# A nanobody against a TrkA domain, side chain by side chain

A tyrosine sits on a strand of this TrkA domain protein from Actinomycetes, offering a binder both an aromatic ring to lean on and a hydroxyl to hydrogen-bond with. Around it lies a mix of greasy and charged side chains.

Target sequence: MFIISGMGSHVRKIEMPGIGTRYDVAGNRAPQRVSVIEHRDGRREIYSFEDSSTDPTSVIELSAEQARLLGAVLNGSYITD

Starting nanobody: QVQLVESGGGMVQPGGSLRLSCAASGFIISEYTMSWVRRAPGKGPEWVSTILGKVGTIYYADSVKGRFTISRDNAKNTLYLQMNSLKPEDTALYYCARSTLSDDGTVKGDHWGQGTQVTVSS

Folding the sequences together gives this model.
């Protein structure tokens, strides 16, 4: 496991052998810990965790396209026309 | 006291099917992440499948995807692994484990069963 340096944010990239790549966002000590799981087929899952739970308590499954669109919306860069 | 007891293993020809069971006691199976792990002769442990605790999200190793199905029956407090289209390379001792997603990205077992043998040969 390693921390991706030089990104300017607190995103940890963690390989999950046999599952995919997990990205832990903004130092998982925020009131709502969030992780993103990237699968080989482009699917994304968003994990959220209650308090100190070791396993996610909620999972949102996104297609590759939904993930791209959600990313654009969250970043304020989506195009509406 | 946490206990896991696997059953349903046996000898089967290639292309055959088996269903493994893992009876859990001492905890509510639907509240914990549960995994199947196998150990083939001469090899280290190989992760097979995981079902996440309350959320129920399911993952499979590439080697079994499309052929194996993990499930659980919460009323019977039992985990299952349906194995179809079995191949000789599926021969192994199969364990169920109560597990967690650790901070290092691995699935770690904190309680294990004794295992049930699956042998696929003609």
């Amino acid at each position: 496991m390693f921390i991706i340096s030089g990104m300017g944010s607190h995103v940890r990239k963690i390989e999950m052998p046999g599952i995919g790549t997990r990205y832990d966002v903004a130092g998982n000590r925020a009131p709502q810990r969030v992780s993103v799981i990237e699968h080989r087929d482009g699917r994304r899952e968003i994990y959220s965790f209650e308090d100190s739970s070791t396993d996610p308590t909620s999972v949102i499954e996104l297609s590759a396209e939904q993930a791209r669109l959600l990313g654009a919306v969250l970043n304020g860069s989506y195009i509406t026309d | 006291q946490v206990q896991l007891v696997e059953s349903g293993g046996g000898m089967v020809q290639p292309g055959g099917s088996l269903r493994l069971s893992c009876a859990a006691s001492g905890f509510i199976i639907s509240e914990y992440t549960m995994s199947w792990v196998r150990r083939a002769p001469g090899k280290g442990p190989e992760w097979v499948s995981t079902i996440l605790g309350k959320v129920g999200t399911i993952y499979y190793a590439d080697s079994v995807k499309g052929r194996f199905t993990i499930s659980r029956d919460n009323a019977k407090n039992t985990l299952y692994l349906q194995m179809n289209s079995l191949k000789p390379e599926d021969t192994a001792l199969y364990y169920c484990a109560r597990s967690t997603l650790s901070d290092d990205g691995t699935v770690k077992g904190d309680h294990w069963g004794q295992g049930t043998q699956v042998t696929v040969s003609s």

Residues are numbered sequentially along each chain. All structures and outcomes here come from comparing computer predictions of the complex, and none is measured. Each trial modifies the running best, initially the starting nanobody.

## CDR2 and the target's strands

Trial 1 makes the changes L52E/Y59N in CDR2. The binder's Leu52 rests on target Tyr47 and Pro56, while its Tyr59 lies against target Ile19, His39 and Glu45 and hydrogen-bonds to Glu45 and Tyr47. The variant scores far below the start. No reliable pose emerges, plausibly because both positions give up hydrophobic surface.

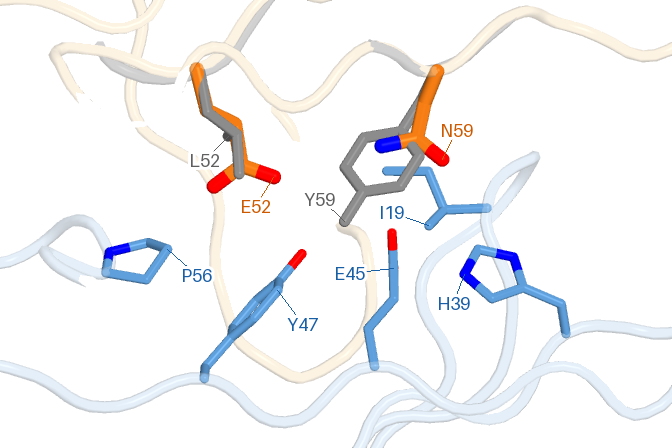
L52E/Y59N is laid onto the earlier pose, with old side chains gray, new ones orange, and target Ile19, His39, Glu45, Tyr47 and Pro56 blue. Throughout, dashed lines are the polar contacts of just the one model drawn; some don't hold up in repeat predictions, and the text doesn't count them.

Trial 2, Y59L/D104K/G105W, replaces the same tyrosine along with CDR3's Asp104, which touches target Met1, and Gly105, which skims the region around target Met16. This is predicted to diminish binding sharply, and the model cannot place the nanobody. Leucine lacks tyrosine's hydroxyl, though the new charge or bulk in CDR3 could also be responsible.

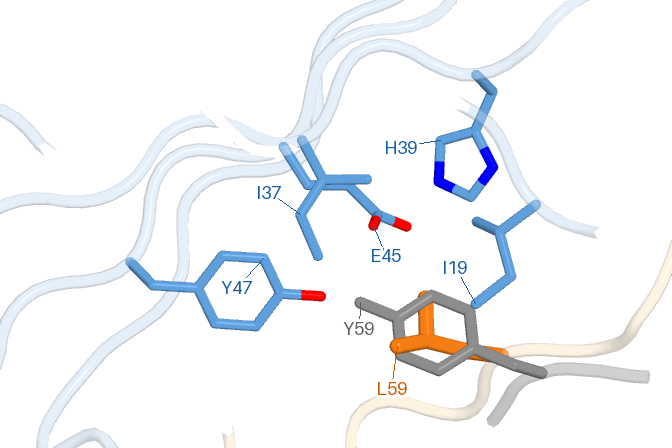
Y59L is shown with target Ile19, Ile37, His39, Glu45 and Tyr47.

In trial 3, T57Y/D104I, the binder loses Thr57, which grazes target Glu45 and Val59, and Asp104 beside target Met1. The variant outperforms the start in silico and becomes the running best. Tyr57 hydrogen-bonds to target Glu45 and Glu61 and leans on Tyr47, while Ile104 meets target Met16 and Ile19, a greasy patch that should suit it. The pose also shifts, bonding the binder's Gly53 backbone to target Asp55 and bringing its Leu101 onto target Pro56. Either change could explain the gain.

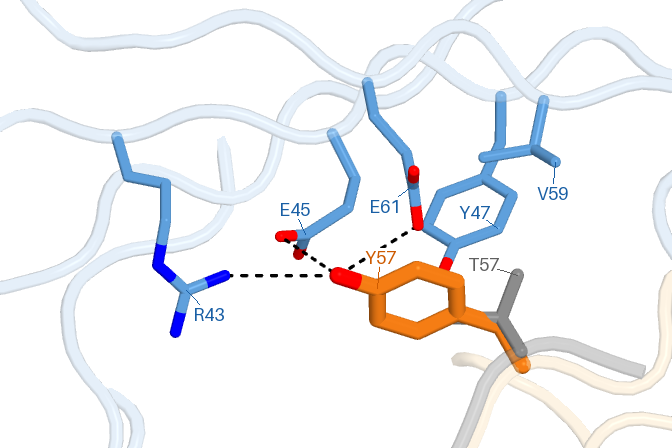
T57Y is shown with target Arg43, Glu45, Tyr47, Val59 and Glu61.

## The surface around target Tyr47

Trial 4 is Y57S/Y59R/L101I. Both binder tyrosines hydrogen-bond to target Glu45, and CDR3's Leu101 nestles among target Arg22, Tyr47, Phe49 and Pro56. By the model, the result is much less likely to bind than the running best. Its pose is uncertain, perhaps because losing both rings removes too much packing.

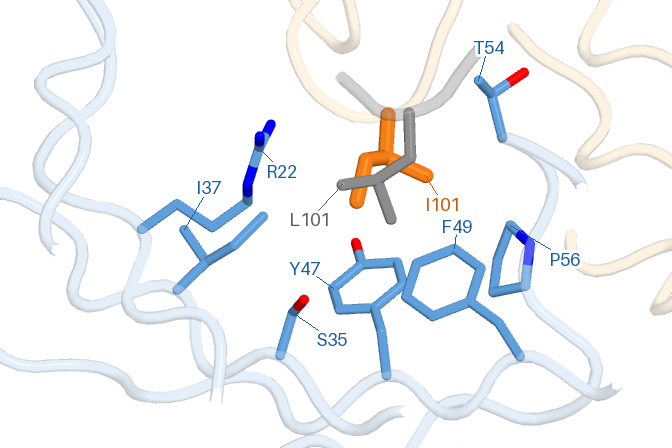
L101I appears among target Arg22, Tyr47, Phe49 and Pro56.

Trial 5, T33Y/Y57I/Y59S, changes those tyrosines and CDR1's Thr33, a hydrogen-bond partner of target Asp55. It underperforms the running best heavily in silico, with no trustworthy pose. Serine is probably too short to stand in for Tyr59, and a ring at position 33 may crowd the target loop.

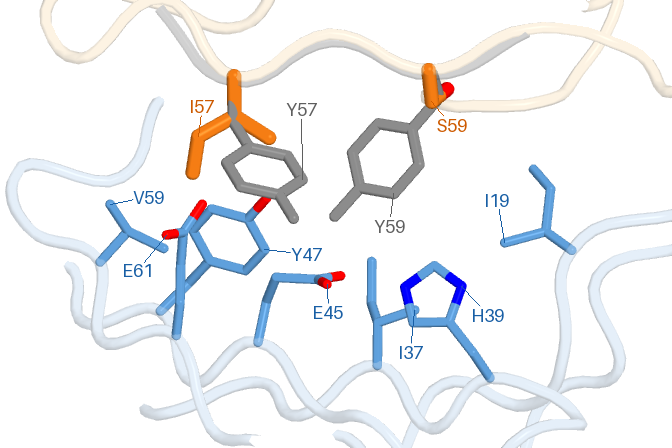
Y57I/Y59S is laid onto the earlier pose near target His39, Glu45, Tyr47 and Glu61.

Trial 6 brings L52M/Y59F/L101V, at binder positions that all contact target Tyr47. The predicted result is greatly diminished binding, and the placement is unresolved. Phenylalanine keeps the ring but drops the hydroxyl, which suggests that Tyr59's hydrogen bonds matter, although the leucine replacements may share the blame.

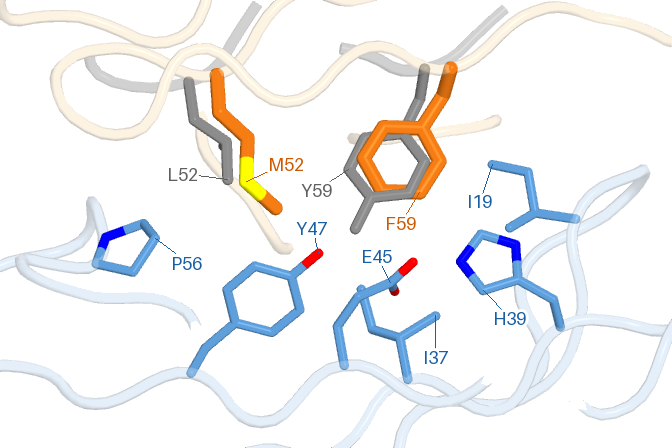
Y59F/L52M appears with target Ile19, His39, Glu45, Tyr47 and Pro56.

Trial 7, G53Y/Y57L/Y59R, swaps Gly53, whose backbone bonds to target Asp55, and both CDR2 tyrosines beside target Glu45. It scores far below the running best and yields no dependable complex. Arginine might in principle pair with Glu45, but in this combination it apparently cannot make up for the lost rings.

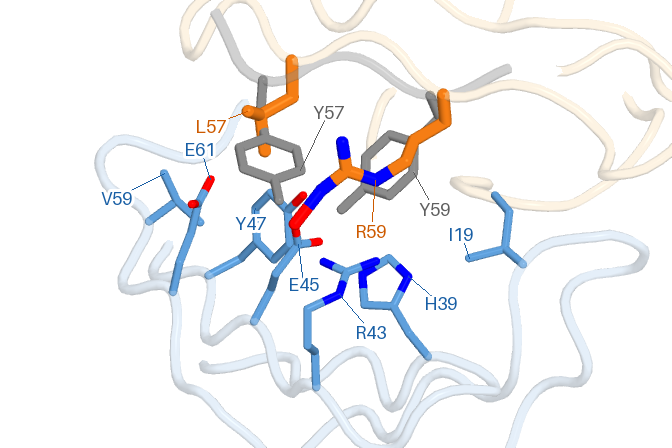
Y59R/Y57L is drawn beside target His39, Arg43, Glu45, Tyr47 and Glu61.

Trial 8 is Y59W/S102G/I104L. The binder's Tyr59 covers target Ile19, Ile37 and His39, its Ser102 brushes target Arg22, and its Ile104 touches target Met16 and Ile19. The model finds this variant less likely to bind and gives it no firm pose. Tryptophan may preserve some packing without reproducing tyrosine's hydrogen bonds, and glycine may loosen CDR3.

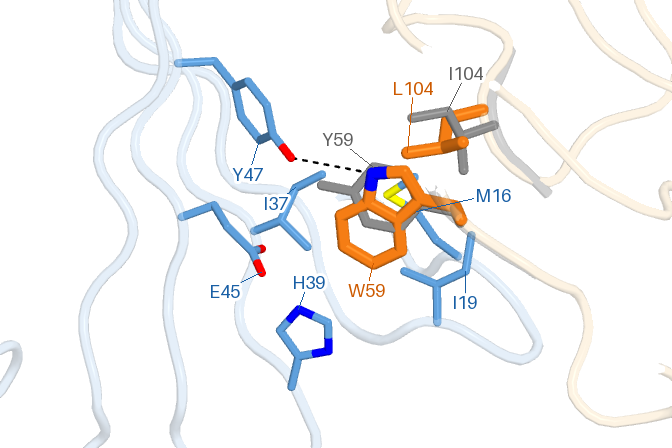
Y59W/I104L is drawn with target Met16, Ile19, His39, Glu45 and Tyr47.

Trial 9, Y57E/L101V, alters the binder tyrosine bonded to target Glu45 and Glu61 and the leucine next to target Phe49. It underperforms the running best in silico, and its geometry is unclear. Glutamate would probably be repelled by those acidic neighbours, while valine may underfill the leucine's space.

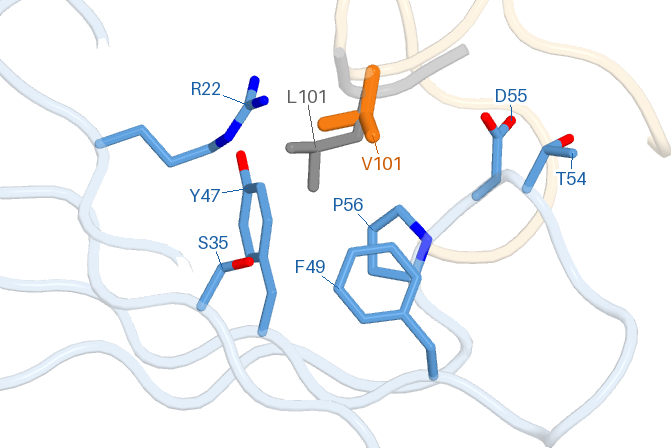
L101V is shown with target Arg22, Tyr47, Phe49 and Pro56.

Trial 10 combines I28A/Y57T/T100S. The binder's Ile28 has no lasting target contact, its Tyr57 engages target Glu45, Tyr47 and Glu61, and its Thr100 just reaches target Thr54. The combination scores above the running best and replaces it. The restored Thr57 now touches and hydrogen-bonds to target Tyr47, Ser100 skims target Thr54 and Asp55, and Ala28 finds no steady partner. With Tyr57's bonds gone, these contacts do not clearly explain the gain.

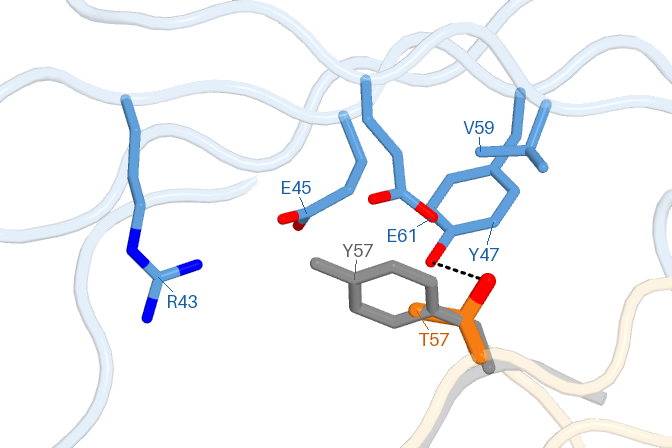
Y57T appears beside target Arg43, Glu45, Tyr47, Val59 and Glu61.

## CDR3 and the region around target Phe49

Trial 11 makes the single change L101F, where the binder's leucine contacts target Arg22, Tyr47 and Pro56. It is predicted to boost binding and is carried forward. Phe101 keeps those partners, adds target Ser35, Ile37 and Phe49, and forms a backbone hydrogen bond with target Asp55. The larger, flat ring seems to fill this partly aromatic hollow more completely.

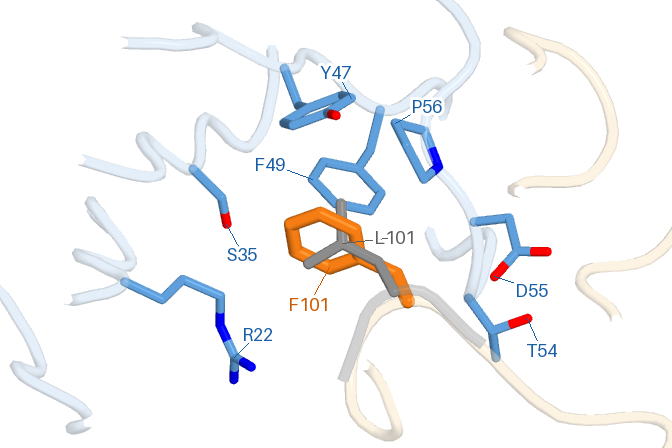
L101F is shown among target Arg22, Ser35, Tyr47, Phe49, Asp55 and Pro56.

Trial 12, V55D/F101N, replaces that ring and the binder's Val55, which lies along target Tyr47 and the stretch from Pro56 to Val59. Binding becomes far less likely, by the model, and no convincing pose remains. Both sites appear to rely on nonpolar packing, which aspartate and asparagine supply poorly.

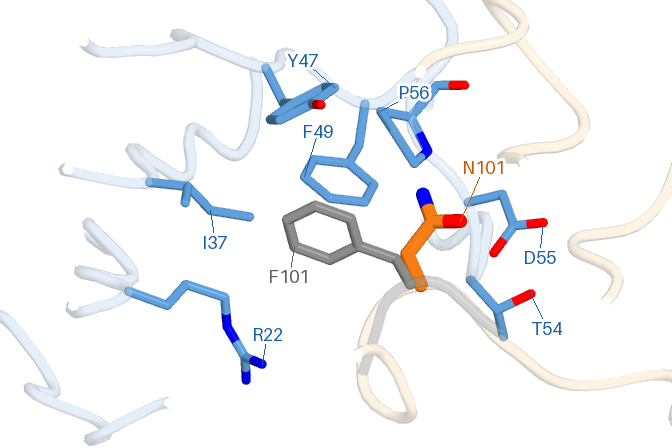
F101N is laid onto the earlier pose among target Arg22, Ile37, Tyr47, Phe49 and Pro56.

In trial 13, L52I/S100K, the outgoing leucine touches target Tyr47 and the serine grazes target Asp55. The variant scores about level with the running best, which stays. Ile52 contacts target Pro56 instead, Lys100 rests on target Thr54, and the binder's Tyr59 adds packing against target Glu45. These contacts seem to be an even trade.

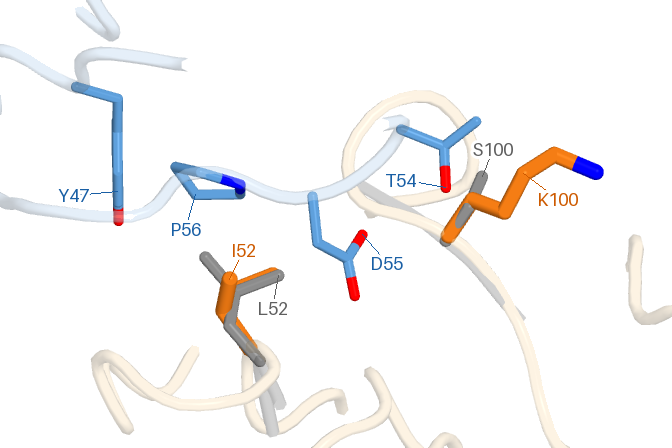
L52I/S100K appears with target Tyr47, Thr54, Asp55 and Pro56.

Trial 14 is G53A/Y59P/F101D. The binder's Gly53 now only brushes target Asp55, whereas its Tyr59 and Phe101 both engage target Ile37 and Tyr47. The variant underperforms by a wide margin in silico and cannot be placed with confidence. Removing both rings probably strips out much of the interface, and proline may distort the backbone.

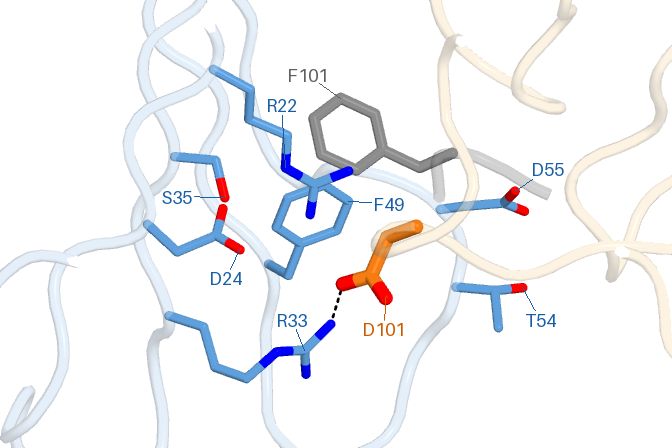
F101D is drawn with target Arg22, Asp24, Arg33, Phe49 and Asp55.

## The rim near target Arg22

Trial 15, T57I/S102R/D103N, changes the binder threonine bonded to target Tyr47, the serine near target Arg22, and an aspartate with no steady partner. Predicted binding is essentially unchanged, so the changes are not kept. Ile57 packs against target Tyr47, Val59 and Glu61, while Arg102 comes close to the similarly charged target Arg12 and Arg22. The binder's Phe101 gains packing on target Asp55, and its Asp62 loses touch with target Gly18. Added packing and repulsion may cancel out.

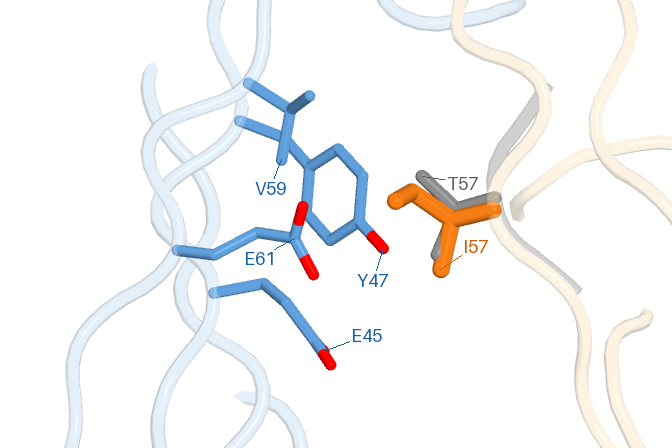
T57I is shown beside target Glu45, Tyr47, Val59 and Glu61.

Trial 16, S102A, removes the hydroxyl from the binder serine that brushes target Arg22. It performs about the same in silico, and the running best stands. Ala102 makes equally faint contact, suggesting that the hydroxyl contributes little.

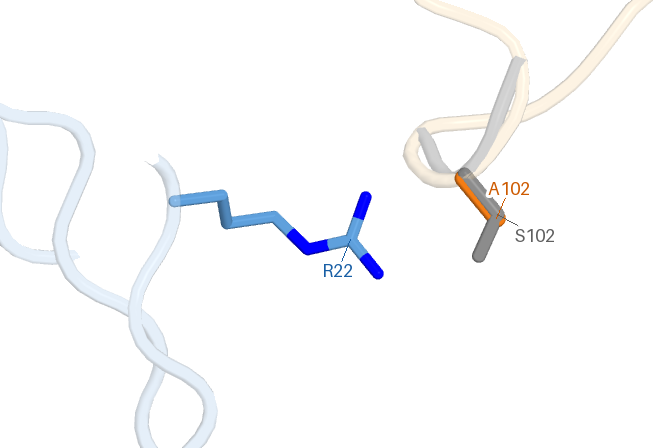
S102A is shown next to target Arg22.

## The whole interface

The overall best is the design from trial 11, which scores far above the start and differs from it by I28A/T100S/L101F/D104I.

Final nanobody: QVQLVESGGGMVQPGGSLRLSCAASGFAISEYTMSWVRRAPGKGPEWVSTILGKVGTIYYADSVKGRFTISRDNAKNTLYLQMNSLKPEDTALYYCARSSFSDIGTVKGDHWGQGTQVTVSS

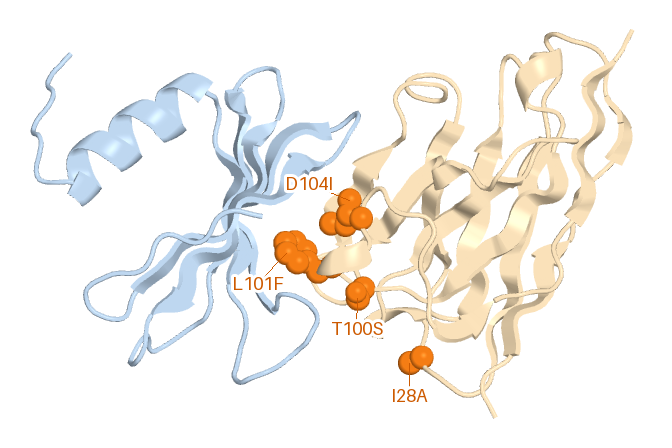
The final complex shows the target in pale blue and the binder in pale orange, with side chains that differ from the start as orange spheres.

The predictions favor a binder that surrounds target Tyr47 with hydrophobic side chains and hydrogen-bond partners. The clearest preference is phenylalanine over leucine at binder position 101, the only gain traced to a single change. They also favor keeping the binder's Tyr59, whose ring covers target Ile19, Ile37 and His39 and which bonds to target Glu45 and Tyr47. Every variant lacking it scores lower, though each carries other changes too.

Around these rings, the favored binder has aliphatic residues at 52, 55 and 104, Thr33 bonding to target Asp55, framework Trp47 against target Ile19, and Asp62 in a salt bridge with target Arg40. Binder position 57 appears to accept threonine, tyrosine or isoleucine, and 100 and 102 look tolerant. The combined changes argue, with less certainty about any one of them, against acidic residues at 52, 55 or 57, small or polar residues at 101, and any replacement of Tyr59.